Fitting a minibinder to a DUF1919 protein from Vibrio

How does a small protein hold on to a surface that is greasy in one place, polar in the next and positively charged at the edge? Nonpolar groups need to be covered snugly, while any polar group that loses its water needs a new partner. That is the problem posed by our site on a DUF1919 domain-containing protein from Vibrio, and we approach it with a 76-residue minibinder.

The target sequence, which may be one domain of the protein, is: MPIIISNNCWGAGIYQNLKMQYITPFVGLYILPDDYVKLVKGFERYINAEIIISKVDDYPIGKLDDITIYFLHYSNAEEAKNKFARRMKRLKKELGKRNLLFKFCDVDFTNEDSFELISSFHHHASVHGSAISFSKSQLDIDNNFRVNGIKTPNGVELFNQRYKYLVFFKFIKSLR

The starting binder is: MSEREKEIRALGREVIEMYKAGELTAEEFAILDVLVTSALTGYKPDPEPSDEVTLSEPERIKLIKQLAEELEKLLQ

Backbone model:
């Protein structure tokens, strides 16, 4: 089972259905696209950074160095901090023993997809592990899959797109 | 049955055949099974999952066999 580094809820369901503990804090939360690419680029820096979590409105917000993490499914900062710390400890324990799988999805399609940002993601992720991305437009980028109408961090909606299932075998083979 | 559902079911049958042929690891099969099953049934992830216990290797193998049987049943 790879260590999943996701910018939204995608990947959490895999751990849940396998009855497996999360071996990463980077599932079941939300990170804006620019901040997520920073995380991937500086991965070792950010996994060793301190997180500062406060509740601003309806959900906790974390600062991990200079990136912002939205804990959309948490009710309080203490819960978010405890779960993040516990899962980060598991991630660090599993580093070097398991492959890293980076997943990037810009689910807010109010603007054009950033070919440059998605290309940068794949470039930096390839240093550390395997990568998958999702975009609104068809892009000439390996392991990038076009999706329609995804506006929420919901892994089920990502699975509803026809061609993504056909290319998942290519992705899985790349983990070998 | 919609064209989308037919395609998802065809993928599911391919995943099962690859698993039976030994062309997928148990973990690869589990990932593909979750993806196919979620697409067919409208999977609803638990927002507050238990974080307590890792299955032993024998227990995980049994779970994977159960997932394969459930997927085969779903595809009938």
């Amino acid at each position: 089972m790879p260590i999943i580094i996701s910018n939204n809820c995608w990947g959490a369901g895999i751990y849940q259905n396998l009855k497996m503990q999360y071996i990463t804090p980077f599932v079941g939360l939300y990170i804006l696209p620019d901040d997520y690419v920073k995380l991937v680029k500086g991965f070792e820096r950010y996994i060793n950074a301190e997180i500062i979590i406060s509740k601003v409105d309806d959900y906790p917000i974390g600062k991990l160095d200079d990136i912002t993490i939205y804990f959309l499914h948490y009710s309080n900062a203490e819960e978010a901090k405890n779960k993040f710390a516990r899962r980060m400890k598991r991630l660090k324990k599993e580093l070097g023993k398991r492959n890293l799988l980076f997943k990037f999805c810009d689910v807010d399609f109010t603007n054009e997809d950033s070919f440059e940002l998605i290309s940068s993601f794949h470039h930096h992720a390839s240093v550390h592990g395997s990568a998958i991305s999702f975009s609104k437009s068809q892009l000439d980028i390996d392991n990038n899959f076009r999706v329609n109408g995804i506006k929420t961090p919901n892994g089920v909606e990502l699975f509803n797109q026809r061609y993504k299932y056909l290319v998942f075998f290519k992705f899985i083979k790349s983990l070998r | 049955m919609s064209e989308r559902e037919k395609e998802i079911r065809a993928l599911g049958r391919e995943v099962i055949e690859m698993y039976k042929a030994g062309e997928l690891t148990a973990e690869e099969f589990a990932i593909l099974d979750v993806l196919v099953t979620s697409a067919l049934t409208g999977y609803k992830p638990d927002p507050e999952p238990s974080d307590e216990v890792t299955l032993s290797e024998p227990e995980r193998i049994k779970l994977i066999k159960q997932l394969a049987e459930e997927l085969e049943k779903l595809l009938q």

Every structure and every shift in binding here comes from computation, and none has been checked by experiment. In each round a script makes one or more replacements in the binder, and we compare the result with the reference, the best design so far. Our first reference is the starting binder, which has no reliably modelled position on the target.

We begin with Thr54Ile, in the binder's long loop, and predicted binding is unchanged. The new isoleucine lies against target Lys19, whose chain of methylenes is a reasonable partner for a hydrocarbon. With no dependable pose for the threonine, we cannot say what it displaces. We keep the starting design.

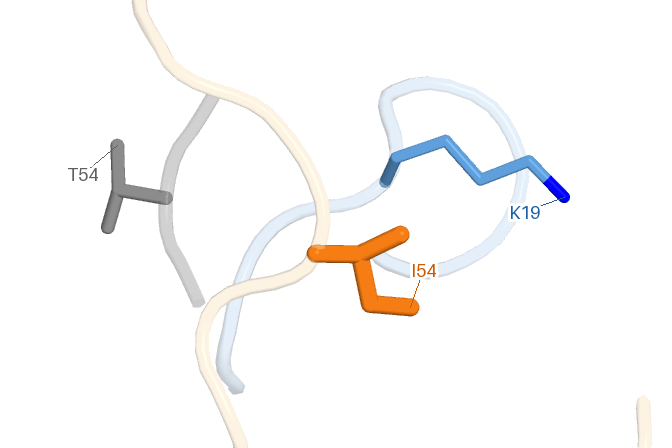
Thr54Ile beside target Lys19, with the old binder laid onto the new pose; in the close-ups the old side chain is gray, the new one orange and target residues blue. Here and below, any dashes link polar atoms that lie close in one sampled model; only those that persist from model to model count as bonds in the text.

Round two tries Asp51His in the same loop, and the variant is predicted to bind worse. A negative carboxylate gives way to a mostly neutral ring. Neither design settles convincingly on the target, so contacts offer no explanation, and Asp51 stays.

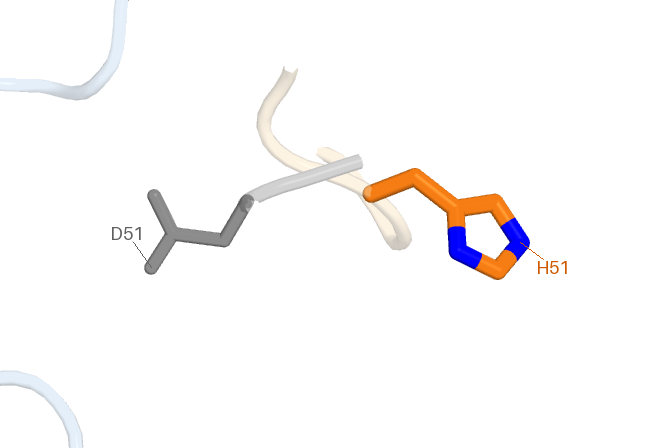
Asp51His, with the old binder laid onto the new pose and no target residue near enough to be drawn.

Round three brings Glu14Tyr/Tyr43Phe/Pro49Tyr, and predicted binding is improved. We now have a pose to read. In the loop, Phe43 rests against target Gly13, Gln16 and Asn17, and its backbone hydrogen-bonds to Asn160. Tyr49 lies against target Gln16 and Tyr22 and hydrogen-bonds to the backbone of Met20, offering both a broad ring and a hydroxyl that proline lacks. Tyr14, in the first helix, makes no lasting contact. We cannot divide the credit, and all three enter the new reference.

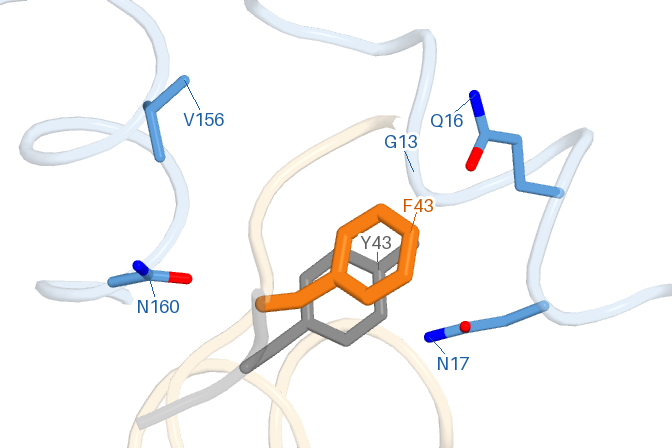
Tyr43Phe with target Gly13, Gln16, Asn17, Val156 and Asn160.

Next comes the loop pair Asp46Ala/Glu52Asp, which is predicted to be neutral. Position 46 bonds to target Gln16 through its backbone, and alanine does that too. Glu52 forms salt bridges with target Arg86 and Arg90, while the shorter aspartate keeps only the link to Arg90. The pose shifts, bringing binder Glu28 onto target Ile172 and costing Phe43 its bond to Asn160. Gains and losses may cancel, and the reference stands.

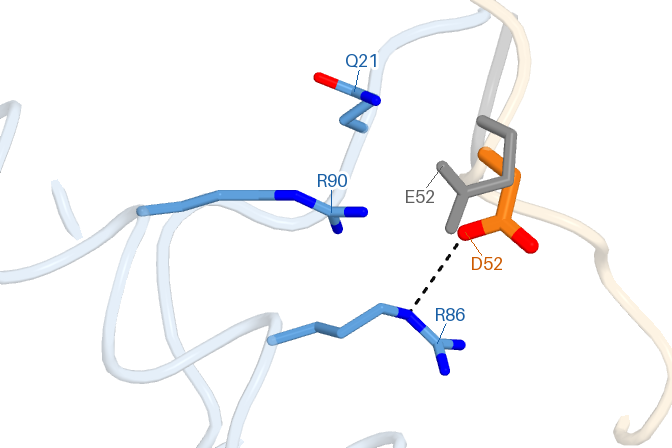
Glu52Asp with target Gln21, Arg86 and Arg90.

In round five we test Val34Tyr, in the second helix, and predicted affinity stays about level. Valine touches target Ile14, Asn17, Leu18 and Phe159. Tyrosine keeps Ile14 and Asn17 and extends over Gly13, where the absence of a side chain leaves room for a ring. Binder Phe43 loses its own contact with that glycine, so this looks like an exchange of coverage. It is not adopted here.

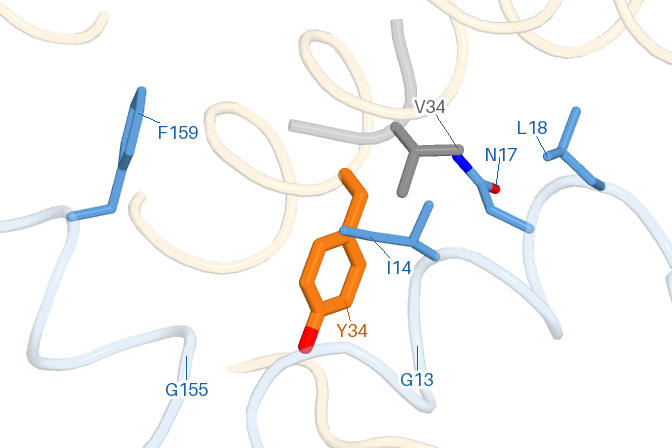
Val34Tyr with target Gly13, Ile14, Asn17, Leu18, Gly155 and Phe159.

Round six, Pro45Thr/Tyr49Thr, gives a much poorer predicted binder. In the reference loop, Pro45 sits against target Val156, and Tyr49 engages Gln16, Met20 and Tyr22. With the threonines there is no longer a trustworthy pose. Threonine has neither proline's rigidity nor tyrosine's reach, and either loss could be responsible. Both original residues remain.

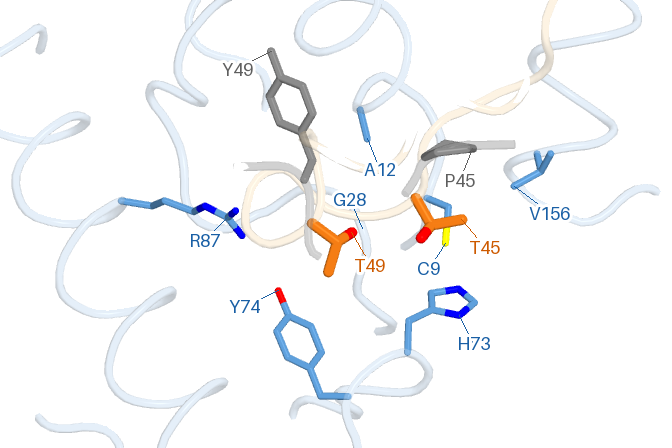
Pro45Thr/Tyr49Thr laid onto the earlier design's pose, with target residues including Ala12, His73, Tyr74, Arg87 and Val156.

With Glu7Leu/Leu32Val, predicted affinity decreases. Glu7, in the first helix, only grazes target Tyr163, whereas Leu32, in the second, leans on Phe169. The variant again has no secure placement. Valine is shorter than leucine and less comfortable in a helix, which may matter, but the lost charge at position 7 could contribute too. We discard the pair.

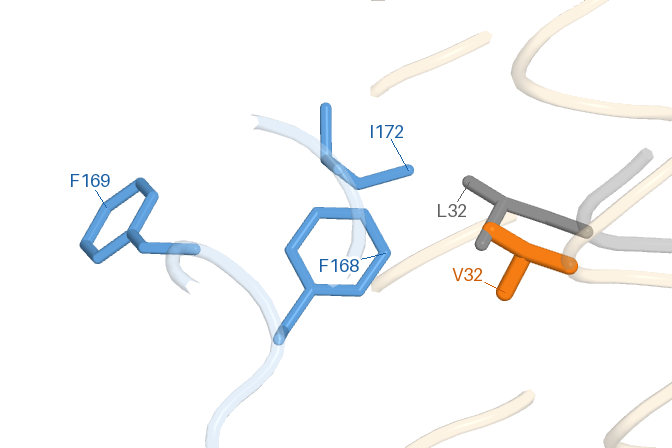
Leu32Val with target Phe168, Phe169 and Ile172.

Round eight is Leu11Phe, in the first helix, and it is predicted to be neutral. Leucine contacts target Leu166, and phenylalanine contacts Tyr165 instead. Elsewhere, binder Glu28 gains target Ile172 while Phe43 loses its bond to Asn160. One hydrophobic partner seems about as useful as the other, and we retain leucine.

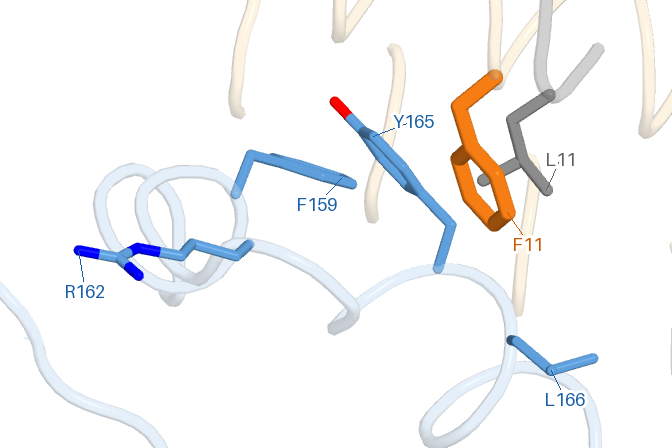
Leu11Phe with target Phe159, Arg162, Tyr165 and Leu166.

Round nine combines Val34Tyr/Leu63Tyr, and this design is predicted to bind better. Tyr34 covers target Gly13, Ile14 and Asn17 as before. In the third helix, Leu63 touches target Leu18 and Lys19; tyrosine keeps Lys19 and adds a hydrogen bond to the backbone of Asn17. The pose moves, placing binder Glu27 on target Leu18, and Glu28 and Leu32 on Ile172. Since Val34Tyr alone makes no predicted difference to the same reference, we can infer that Tyr63 matters, by itself or together with Tyr34. Both are carried forward.

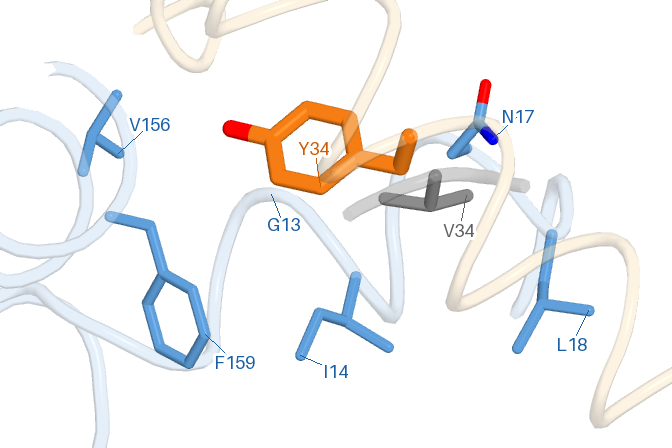
Val34Tyr with target Gly13, Ile14, Asn17, Leu18, Val156 and Phe159.

We turn to Val36Ala, in the second helix, and predicted binding is reduced. Valine only brushes target Phe168, and alanine has no persistent partner, while binder Leu55 and Arg60 actually gain contacts. The interface therefore explains little. Perhaps valine supports the binder's own packing; in any case, it stays.

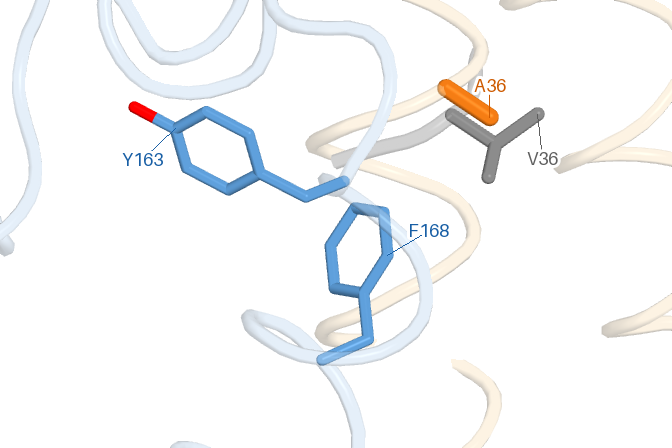
Val36Ala with target Tyr163 and Phe168.

Round eleven makes Glu27Asp/Leu35Phe, both in the second helix, and predicted affinity increases. Aspartate still touches target Leu18 but gives up glutamate's hydrogen bond to the backbone of Met1. Leu35 lies among target Phe159, Phe168 and Phe171, whereas Phe35 keeps Phe168 and reaches Trp10, Ile14 and Gly155. A larger ring filling this hydrophobic region is an attractive explanation, though neither replacement is tested alone. The pair joins the reference.

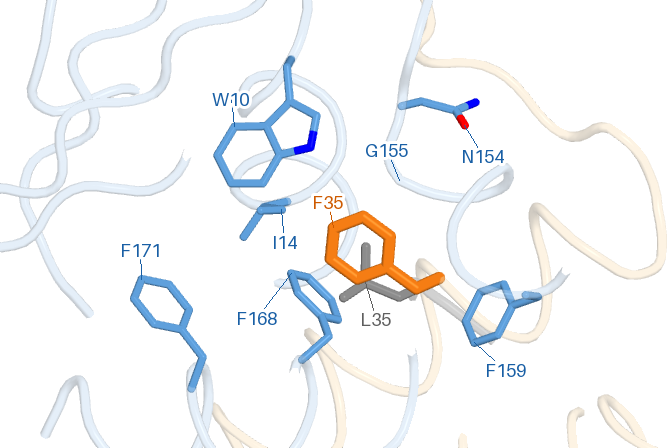
Leu35Phe with target Trp10, Ile14, Asn154, Gly155, Phe159, Phe168 and Phe171.

Now take Tyr34Ser/Asp46Ser, which is predicted to be strongly deleterious. Serine at 34 leaves target Gly13 and scarcely reaches Ile14 and Asn17, and binder Ala30 loses its backbone bond to Asn17. Ser46 preserves the loop's backbone bond to target Gln16. The visible damage thus centres on position 34, where a small polar group seems to cover less than either valine or tyrosine, but Ser46 may share the blame. We keep neither.

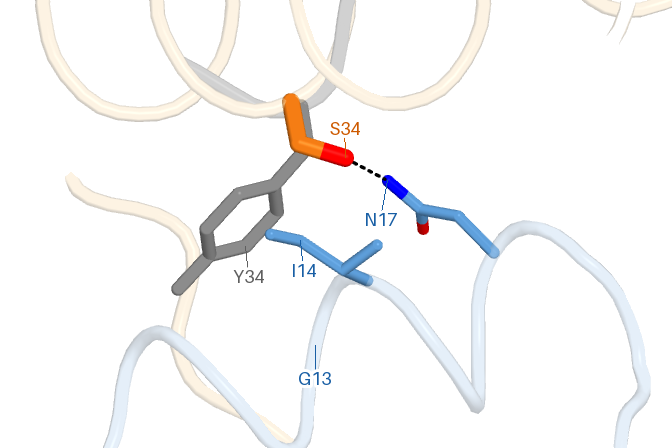
Tyr34Ser with target Gly13, Ile14 and Asn17, the old binder laid onto the new pose.

Round thirteen is Ile31Thr, in the second helix, and it yields a better predicted binder. Isoleucine touches target Met1 and Ile14, while threonine touches Ile14 and Leu175. The neighbours rearrange as well: binder Leu32 and Phe35 move onto target Phe171, giving up Phe169 and Phe168 respectively, and binder Met18 picks up Phe168. Why should a more polar residue help here? Threonine retains a methyl group for packing, and its smaller size may let the helix seat more comfortably. We take it forward.

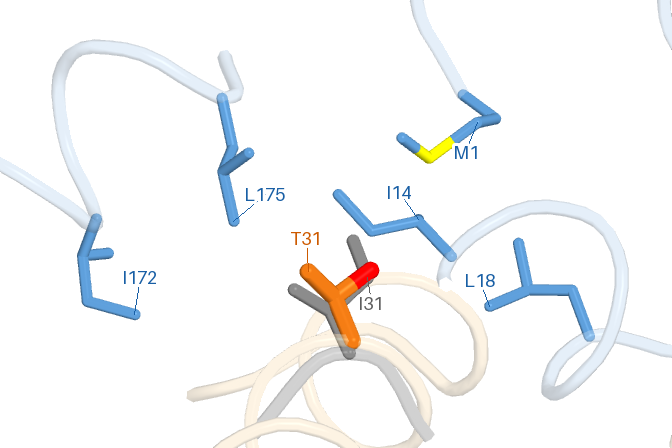
Ile31Thr with target Met1, Ile14, Leu18, Ile172 and Leu175.

Leu11Phe returns in round fourteen, and this time it is predicted to bind worse. Both side chains touch target Phe159 and Phe168, so the contacts do not account for the drop. The surroundings differ from those in round eight, and the ring may now add bulk without finding a new partner. Leu11 remains.

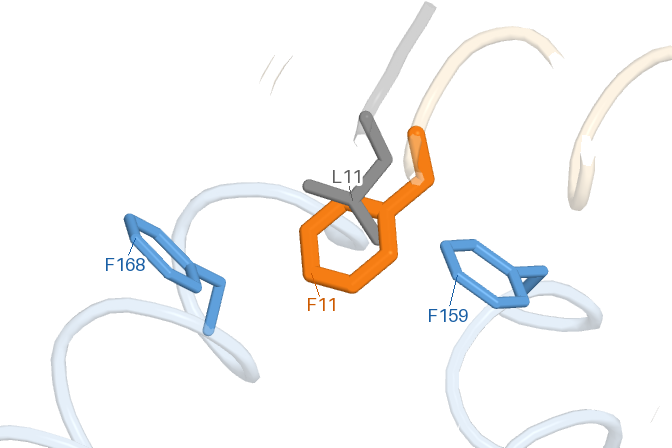
Leu11Phe with target Phe159 and Phe168.

For Asp27Gln/Asp46Ser/Asp51Glu, predicted binding is greatly reduced. Gln27 leaves target Leu18 for Met1, and Ser46 maintains the backbone bond to Gln16. Asp51 forms salt bridges with target Arg87 and Arg90, hydrogen-bonds to the backbone of Tyr22, and uses its own backbone to bond with Gln21 and Arg90. Glutamate adds a salt bridge to Arg86 but loses the bonds made by its own backbone. Binder Phe35 also comes away from target Ile14. The longer acid may displace the loop, although three replacements leave the cause open. The reference is unchanged.

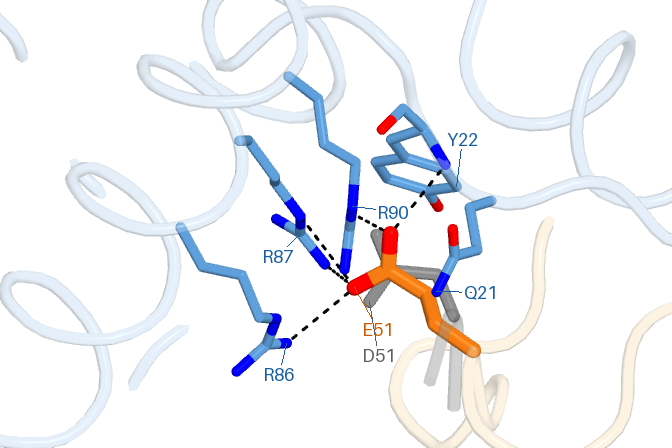
Asp51Glu with target Gln21, Tyr22, Arg86, Arg87 and Arg90.

Round sixteen, Ala30Gly in the second helix, is predicted to be beneficial. The backbone bond to target Asn17 survives, and the contact with Leu18 goes with the methyl group. Binder Arg60 gains target Met20, while Tyr63 loses some packing against Asn17. Glycine usually destabilizes a helix, so the inference is that a closer approach repays that cost. Gly30 enters the reference.

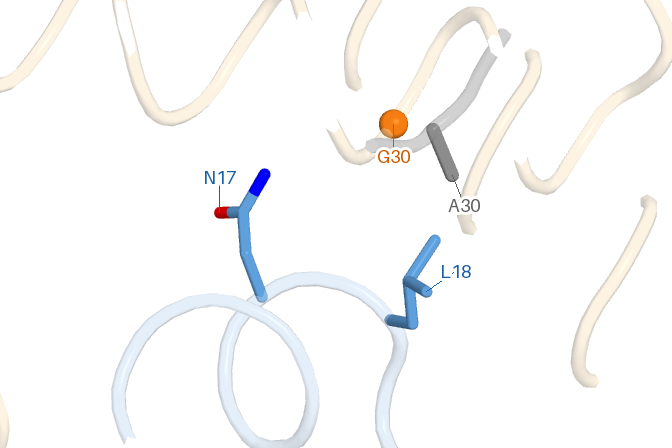
Ala30Gly with target Asn17 and Leu18.

With Tyr34Arg/Ser38Tyr/Pro45Tyr, predicted affinity decreases sharply. Arginine holds on to target Asn17 but abandons Gly13 and Ile14. Nearby in the second helix, Ser38 hydrogen-bonds to target Asn154, and tyrosine there turns to Asn17 instead. In the loop, Tyr45 swaps target Gly13 for Ala12 and Gln16. Binder Gly30 loses its bond to Asn17, and Thr31 loses Ile14 and Phe171, suggesting that the new side chains together pry the helix away. None is retained.

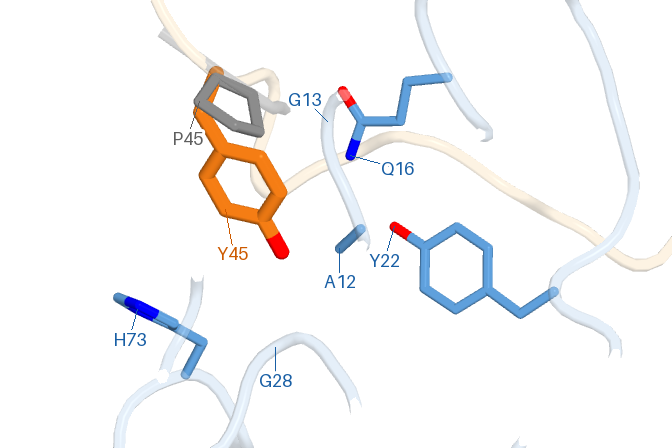
Pro45Tyr with target Ala12, Gly13, Gln16, Tyr22, Gly28 and His73.

Round eighteen tries Tyr34Glu/Arg60Glu, and the variant is predicted to bind far worse. Glu34 touches target Gly13 and Asn17 but misses Ile14. Arg60, in the third helix, lies along target Leu18, Lys19 and Met20 and donates a hydrogen bond to the backbone of Leu18. Glutamate cannot normally donate that bond, and it finds no stable contact. Binder Phe35 also loses target Asn154. Either replacement could be costly, and we keep Tyr34 and Arg60.

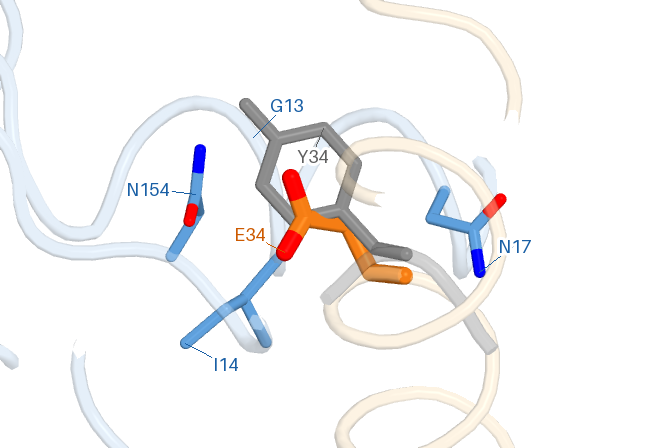
Tyr34Glu with target Gly13, Ile14, Asn17 and Asn154.

The best design overall is therefore the one from round sixteen, carrying Glu14Tyr/Glu27Asp/Ala30Gly/Ile31Thr/Val34Tyr/Leu35Phe/Tyr43Phe/Pro49Tyr/Leu63Tyr. It is predicted to bind far better than the start, with a confidently modelled interface.

Its sequence is: MSEREKEIRALGRYVIEMYKAGELTADEFGTLDYFVTSALTGFKPDPEYSDEVTLSEPERIKYIKQLAEELEKLLQ

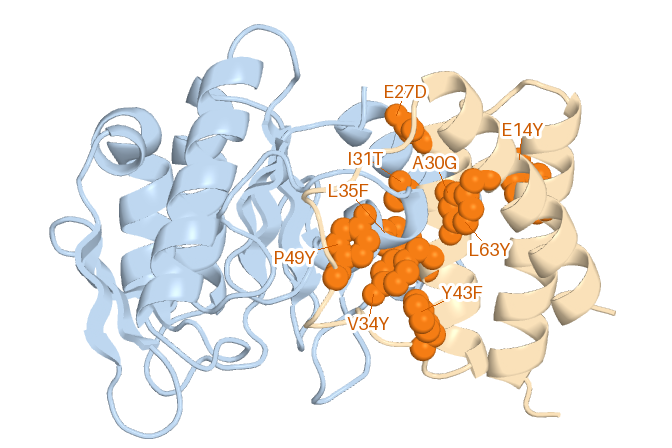
The final complex, with the target pale blue, the binder pale orange and the side chains that differ from the start as orange spheres.

So what does this target want? The predictions favor a central binder helix that is small where it comes close and hydrophobic where there is room. That means glycine at 30 beside target Asn17, threonine at 31 against Ile14 and Leu175, and leucine at 32 among Phe159, Phe168 and Phe171. The favored design also has tyrosine at 34 over target Gly13 and Ile14, phenylalanine at 35 reaching Trp10, and serine at 38 bonded to Asn154. Binder Leu11, Tyr14 and Met18 cover the aromatic flank.

Around that centre, the predictions favor side chains that both pack and hydrogen-bond to the target's backbone, as binder Tyr49, Arg60 and Tyr63 do, with the acids Asp51 and Glu52 facing the target's arginines. They disfavor alanine at 36, histidine at 51 and, once the interface has developed, phenylalanine at 11. With less certainty, because these replacements come in groups, they also argue against serine or a charge at 34, bulk at 38, shortening Leu32 or Tyr49, replacing Pro45 or Asp46 with the residues in the poorer variants, lengthening Asp51 and reversing the charge at 60.